A binder at this site has to cover greasy strands while accommodating the charged side chains set among them. Burying hydrocarbon is generally favorable, whereas burying a charge costs energy unless a partner takes the place of water. The target is the cyanelle ATP synthase epsilon chain from Glaucocystophyceae, and the binder is a nanobody. Nothing here is measured in a laboratory: the structures come from a prediction model, and its score for the interface decides each outcome.

Target sequence: MSLDVRVIAPNKVIWAKNAEEVILPSQSGMLGILTSHAPLYTALNTGVMKIRNETGWTSIVVMGGFVEVEKNEVLVLVNAGEYVDEIDLSAAKKDVEKALETFNSAEAPKEKEEAAEFLKYAQARLKAVVDK

Starting nanobody: QVQLVESGGGLVQAGGSLRLSCAASGSISNIDHRGWYRQAPGKQRELVAAIGRRGHIYYADSVKGRFTLSRDNAKNTVYLQMNSLKPEDTAVYYCNVIKREHYWGQGTQVTVSS

Predicted structure:
Amino acid sequence: MSLDVRVIAPNKVIWAKNAEEVILPSQSGMLGILTSHAPLYTALNTGVMKIRNETGWTSIVVMGGFVEVEKNEVLVLVNAGEYVDEIDLSAAKKDVEKALETFNSAEAPKEKEEAAEFLKYAQARLKAVVDK
Amino acid sequence: QVQLVESGGGLVQAGGSLRLSCAASGSISNIDHRGWYRQAPGKQRELVAAIGRRGHIYYADSVKGRFTLSRDNAKNTVYLQMNSLKPEDTAVYYCNVIKREHYWGQGTQVTVSS
């Protein structure tokens, strides 16, 4: 028995395959989902999620969103996401620099909050590529 | 496949309210998720509010307490009640439905003047 997992961003379906386990960056910590998990709905932090299937673990960096789990179906909706294996290290470093500049120069509270979220995402992307 | 029709956008003064509607038609069985996204000029499209199969509702932090998502299953329609609107809420608002993939409406402009 397996999980029916979908990870969906506004511009693409990132993952739509069966899996044995999903690990998610929930607001209360890393959350593990196996088959027969109780129904669950919770918000996700920006960070790295992991999916295990028969070929091993796949890491996806995600920016904000939520997960809904029911009857072995896992729906993850995020504002952005990418496979860690597809992230270029040099680009990830530049993206952190740009995000930091934007954050430091933002003055309006709303712009600062948005810049902070993008900075967090850029930092998670870089960390994921370095740590792989 | 799935057709989505948004309505209710427009121009409103800061502090005002608007109610967006999104009616779904076509192959609407087995919809997993319905919601609203928005996109301001030069920015990425972001999730605003969403309702799942069990009726759980997610709100982006920037709209919590001000926006309310609801649905009318008999009409296959979701509503976004937007109160206490701010100029930074100015964007095109897109209705979204997810079956195996996402389906988008054409978008409705919301403009909040200061």

Numbering is sequential along each chain, with no antibody scheme applied. Every mutation is in the binder, and each trial is made on the running best, initially the starting design.

Trial 1 changes G to K at position 52 and Y to D at position 58, both in CDR2. G52 only grazes the target's E68, while Y58 rests against the target's Y41 and F66 and makes a backbone hydrogen bond to Y41. Predicted binding is much weaker. The model cannot place this variant reliably, so there are no new contacts to read. Bringing charges up to a largely nonpolar surface may be the cost, but either mutation could be responsible.

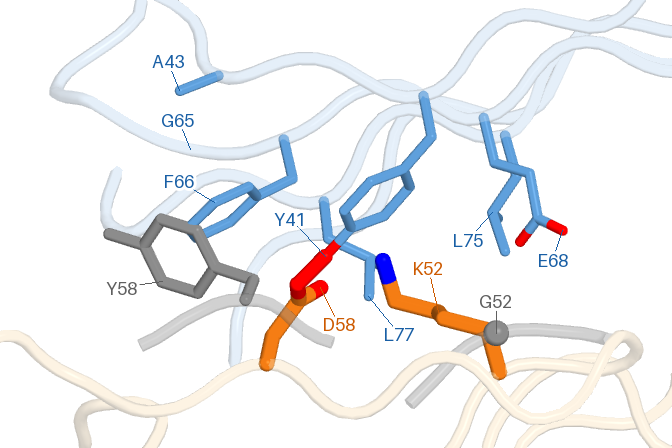
Positions 52 (G to K) and 58 (Y to D) near the target's Y41, F66 and E68, with old side chains gray, new ones orange and target residues blue. Only one of the repeated predictions is pictured each time, with dashes for its possible hydrogen bonds; the description keeps to bonds found in a majority of the models.

Trial 2 changes Y to V at position 58 and I to K at position 98. Y58 has the aromatic contacts just described, and I98, in CDR3, leans on the target's L77. The variant is far inferior by the score, and its pose is uncertain. Lysine is plausibly a poor neighbor for leucine, though its effect cannot be separated from that of losing the ring.

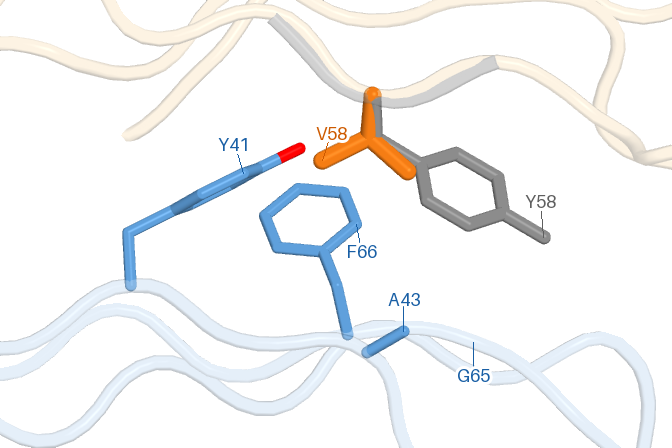
Y to V at position 58, with the variant laid onto the earlier design's pose, near the target's Y41 and F66.

Trial 3 changes I to Y at position 57 and E to L at position 101. Both old residues are peripheral, I57 brushing the target's Y41 and E101 its V13. Predicted binding is sharply reduced. No dependable pose emerges, and such faint original contacts do not explain the loss.

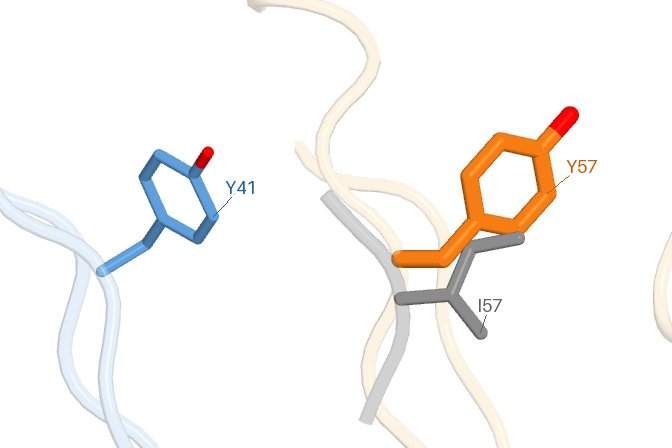
I to Y at position 57, beside the target's Y41.

Trial 4 changes R to D at position 54 and Y to E at position 58. R54 lies against the target's P39 and E70 and forms a salt bridge with E70, while Y58 meets its Y41 and F66. Predicted binding is weaker, and the binder's placement is unresolved. Two new acids near the target's E68 and E70 might be repelled.

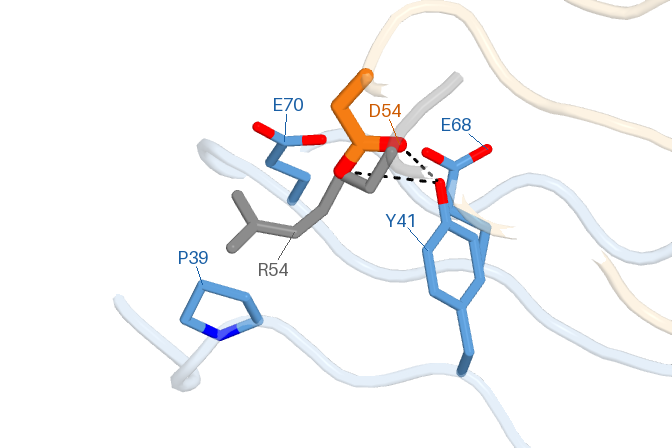
R to D at position 54, near the target's P39, E68 and E70.

Trial 5 changes R to D at position 53 and R to S at position 54. These arginines form salt bridges with the target's E73 and E70, respectively. Predicted binding is essentially unchanged, so the starting design remains the running best. D53 finds no lasting partner, S54 hydrogen-bonds to the target's E68, and Y58 loses contact with its Y41. The salt bridges seem dispensable in this design, or else the new hydrogen bond compensates.

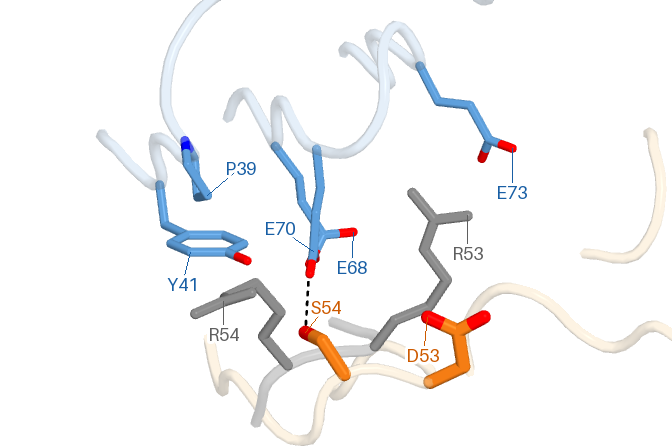
R to D at position 53 and R to S at position 54, near the target's E68, E70 and E73.

Trial 6 changes only R to A at position 54, removing the side chain that reaches the target's P39 and E70. The score is about level, and the mutation is not kept. A54 merely skims the target's E68 and E70, and Y58 again loses its Y41. Exposed salt bridges often contribute little because water competes for both charges, which may apply here.

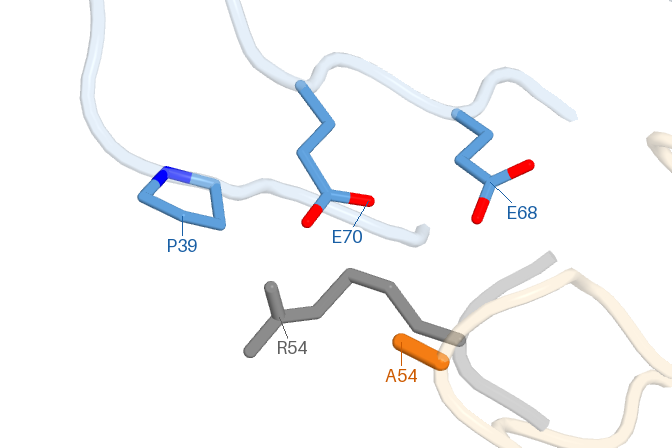
R to A at position 54, near the target's P39, E68 and E70.

Trial 7 changes H to F at position 33, together with R to A at position 54. H33, in CDR1, sits against the target's F66, L75 and L77, and R54 pairs with its E70. Predicted binding is improved, and both mutations enter the running best. F33 keeps the histidine's partners, A54 makes little contact, and the binder's D32 now touches the target's L75. Since the alanine alone was neutral, phenylalanine is the likely source of the gain: it covers a greasy patch without burying polar nitrogens.

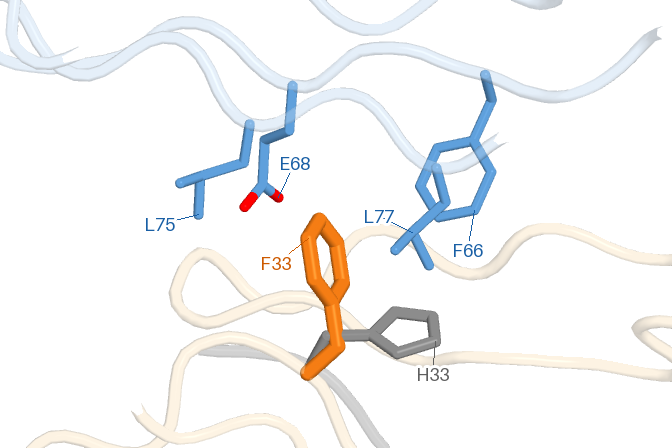
H to F at position 33, among the target's F66, L75 and L77.

Trial 8 changes H to L at position 56, where the histidine rests on the target's Y41. The result is inferior by the score. L56 still touches Y41, so the contacts offer no clear explanation. A flat, polar ring may simply suit a spot between the target's Y41 and E68 better than leucine does.

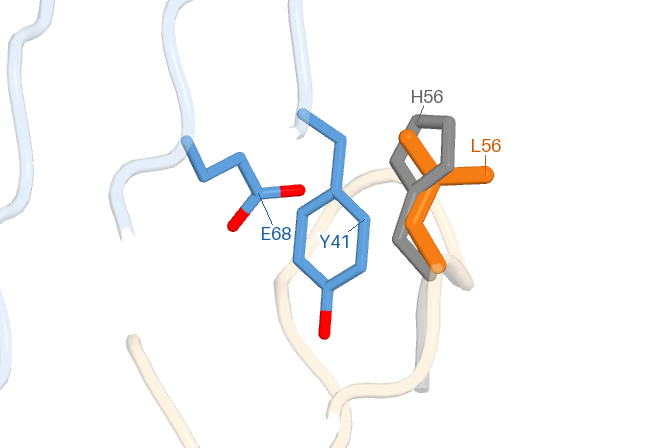
H to L at position 56, near the target's Y41 and E68.

Trial 9 changes Y to G at position 58 and I to F at position 98. Y58 contacts the target's Y41 and F66, and I98 now lies against its I8 and L77. Predicted binding is stronger, and the pair is carried forward. G58 retains the backbone hydrogen bond to Y41, while F98 covers the target's I8 and V13. The binder's H56 gains a backbone hydrogen bond to the target's E68, and F33 leaves its F66. The larger ring at 98 may fill space better, or glycine may let CDR2 settle. Either way, the earlier failures involving position 58 do not establish a need for tyrosine.

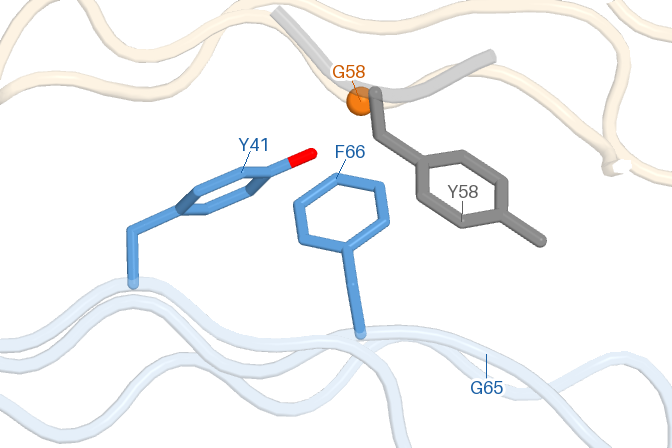
Y to G at position 58, near the target's Y41, G65 and F66.

Trial 10 changes I to V at position 31, a CDR1 residue with no consistent target contact. Predicted binding stays about the same, and isoleucine is retained. V31 also stays clear of the target, so trimming one carbon presumably goes unnoticed.

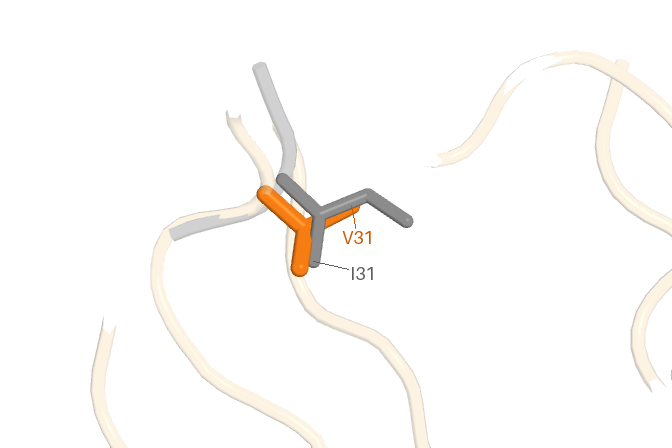
I to V at position 31, with no target residue near enough to draw.

Trial 11 changes G to K at position 52 and F to L at position 98. G52 lightly touches the target's E68 and L75, and F98 covers its I8 and V13. Predicted binding is far weaker, with no trustworthy pose. Lysine at 52 has now appeared in two failed pairs, which casts suspicion on it, although the smaller side chain at 98 could also be costly.

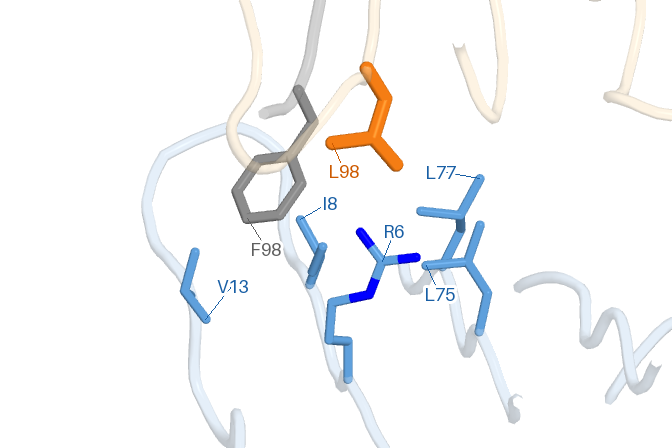
F to L at position 98, near the target's I8, V13 and L77.

Trial 12 changes R to H at position 53 and A to K at position 54. In the running best, both residues make backbone hydrogen bonds to the target's E68. R53 also pairs with the target's E73, despite the like charge of its R6 nearby, and A54 nestles against its E68 and E70. The pair is greatly inferior by the score. H53 hardly reaches E68, and K54 lies along E68 and E70 without a salt bridge. Losing the E73 pairing and both backbone bonds probably loosens the loop.

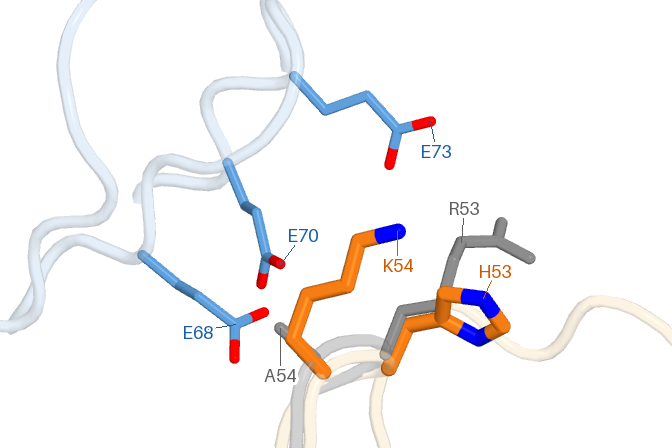
R to H at position 53 and A to K at position 54, near the target's E68, E70 and E73.

Trial 13 changes R to D at position 53 and A to N at position 54, replacing the same partners of the target's E68, E70 and E73. Predicted binding is heavily reduced, and the model settles on no reliable arrangement. Repulsion between aspartate and the glutamates is plausible, but asparagine may contribute.

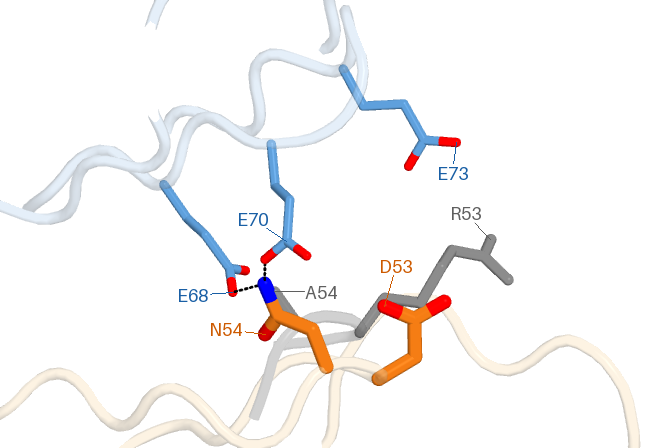
R to D at position 53 and A to N at position 54, near the target's E68, E70 and E73.

Trial 14 changes F to P at position 33 and G to N at position 55. F33 now spans the target's I8, L75 and L77, whereas G55 just skirts its E68. Predicted binding is much weaker. P33 reaches only L75, N55 remains marginal, and the binder's R45 loses the target's P10. Reduced hydrophobic cover is a likely cause, though either mutation could also strain its loop.

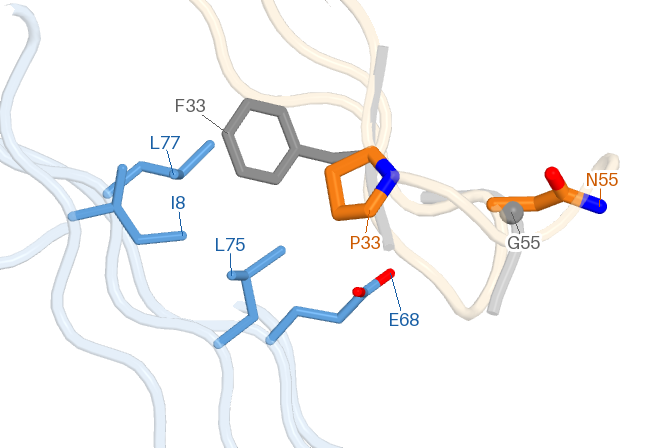
F to P at position 33 and G to N at position 55, near the target's I8, E68, L75 and L77.

Trial 15 changes Y to F at position 59, which has only glancing contact with the target's Y41. The score shows no real difference, and tyrosine stays. F59 grazes the target's F66 instead, and the binder's R45 loses the target's P10. The hydroxyl apparently adds little.

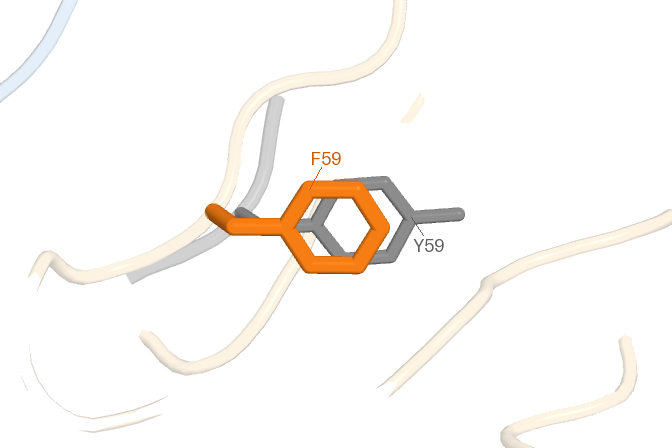
Y to F at position 59, with no target residue within drawing range.

Trial 16 changes R to D at position 53 alone, where arginine links to the target's E73 by charge and to its E68 through the backbone. Predicted binding is greatly reduced. D53 scarcely meets E68, and the neighboring A54 loses its hold on that residue too. Yet the same mutation, alongside serine at 54, was tolerated in trial 5. The loop seems to have come to rely on arginine as its contacts developed, or serine may have compensated earlier.

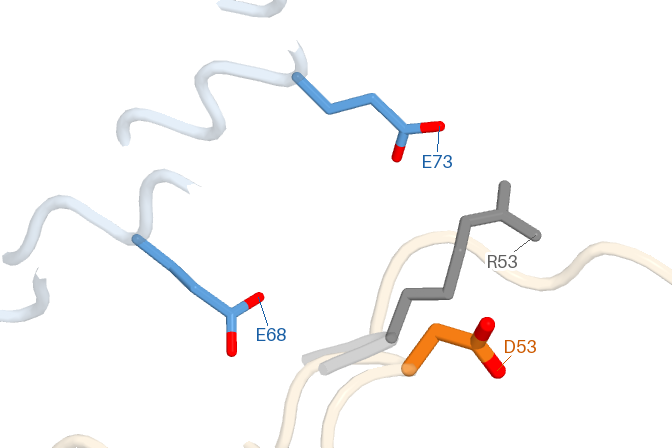
R to D at position 53, near the target's E68 and E73.

Trial 17 changes G to L at position 52, where glycine is just within reach of the target's E68 and L75. Predicted binding is much stronger, and this becomes the running best. L52 fits against the target's Y41, E68, L75 and L77. The binder's D32 regains the target's L75, while G58 loses its hydrogen bond to Y41. Leucine probably fills a hollow that glycine left empty. A mostly greasy hollow would also be consistent with the poor showing of both variants carrying lysine here.

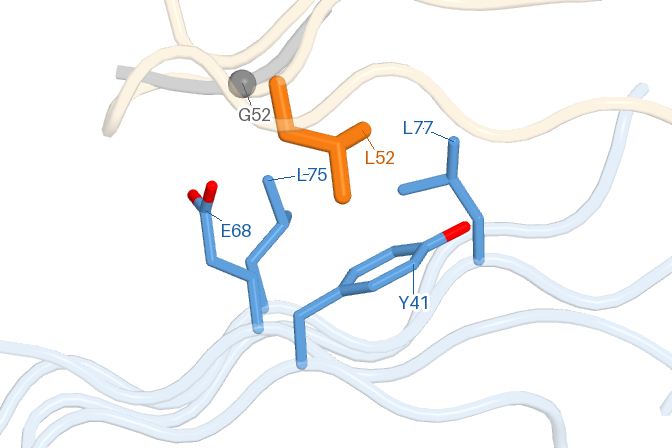
G to L at position 52, among the target's Y41, E68, L75 and L77.

Trial 18 changes F to I at position 98, restoring the starting residue where the ring covers the target's I8 and V13. The variant is far inferior by the score, so phenylalanine stays. I98 keeps only I8, while the binder's F33 loses the target's L75 and L52 loses its Y41. New hydrogen bonds from the binder's R100 to the target's R6, and from H102 to the backbone of its K12, do not make up the difference. The ring appears both to supply contact and to help seat the other loops.

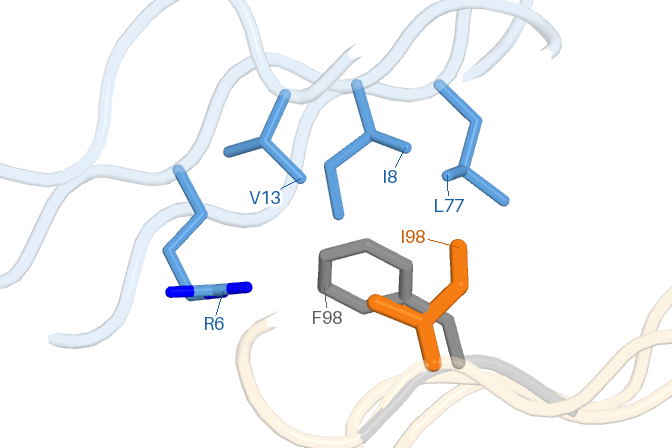
F to I at position 98, near the target's I8, V13 and L77.

The best design overall is the one from trial 17, carrying F33, L52, A54, G58 and F98. Its modelled interface is confident, and its predicted binding is far stronger than that of the start.

Final nanobody: QVQLVESGGGLVQAGGSLRLSCAASGSISNIDFRGWYRQAPGKQRELVAAILRAGHIGYADSVKGRFTLSRDNAKNTVYLQMNSLKPEDTAVYYCNVFKREHYWGQGTQVTVSS

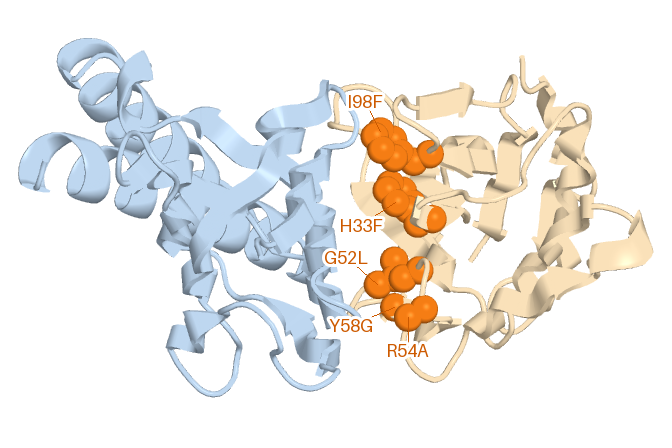
The whole final complex, with the target pale blue, the binder pale orange and side chains that differ from the start as orange spheres.

For this target, the predictions favor nonpolar cover over the strands. The binder's F33 lies across the target's I8, L75 and L77, L52 fills the space beside its Y41, E68, L75 and L77, and F98 reaches its I8 and V13. At the acidic edge they favor arginine at 53, paired with the target's E73, and histidine at 56, which joins the backbones of residues 53 and 54 in hydrogen bonding to its E68. Small residues suffice at 54 and 58, although glycine at 58 was never tested alone.

Other modelled contacts were not probed by mutation, including the binder's D32 with the target's R6, L47 with its F66 and L77, and Y37 and H102 with its P10. The predictions argue against a smaller aliphatic residue at 98, leucine at 56 and, once CDR2 is seated against the target's E68, an acid at 53. Less certainly, because these mutations came only in pairs, they discourage proline at 33 and charged side chains at 52, 58 or 98.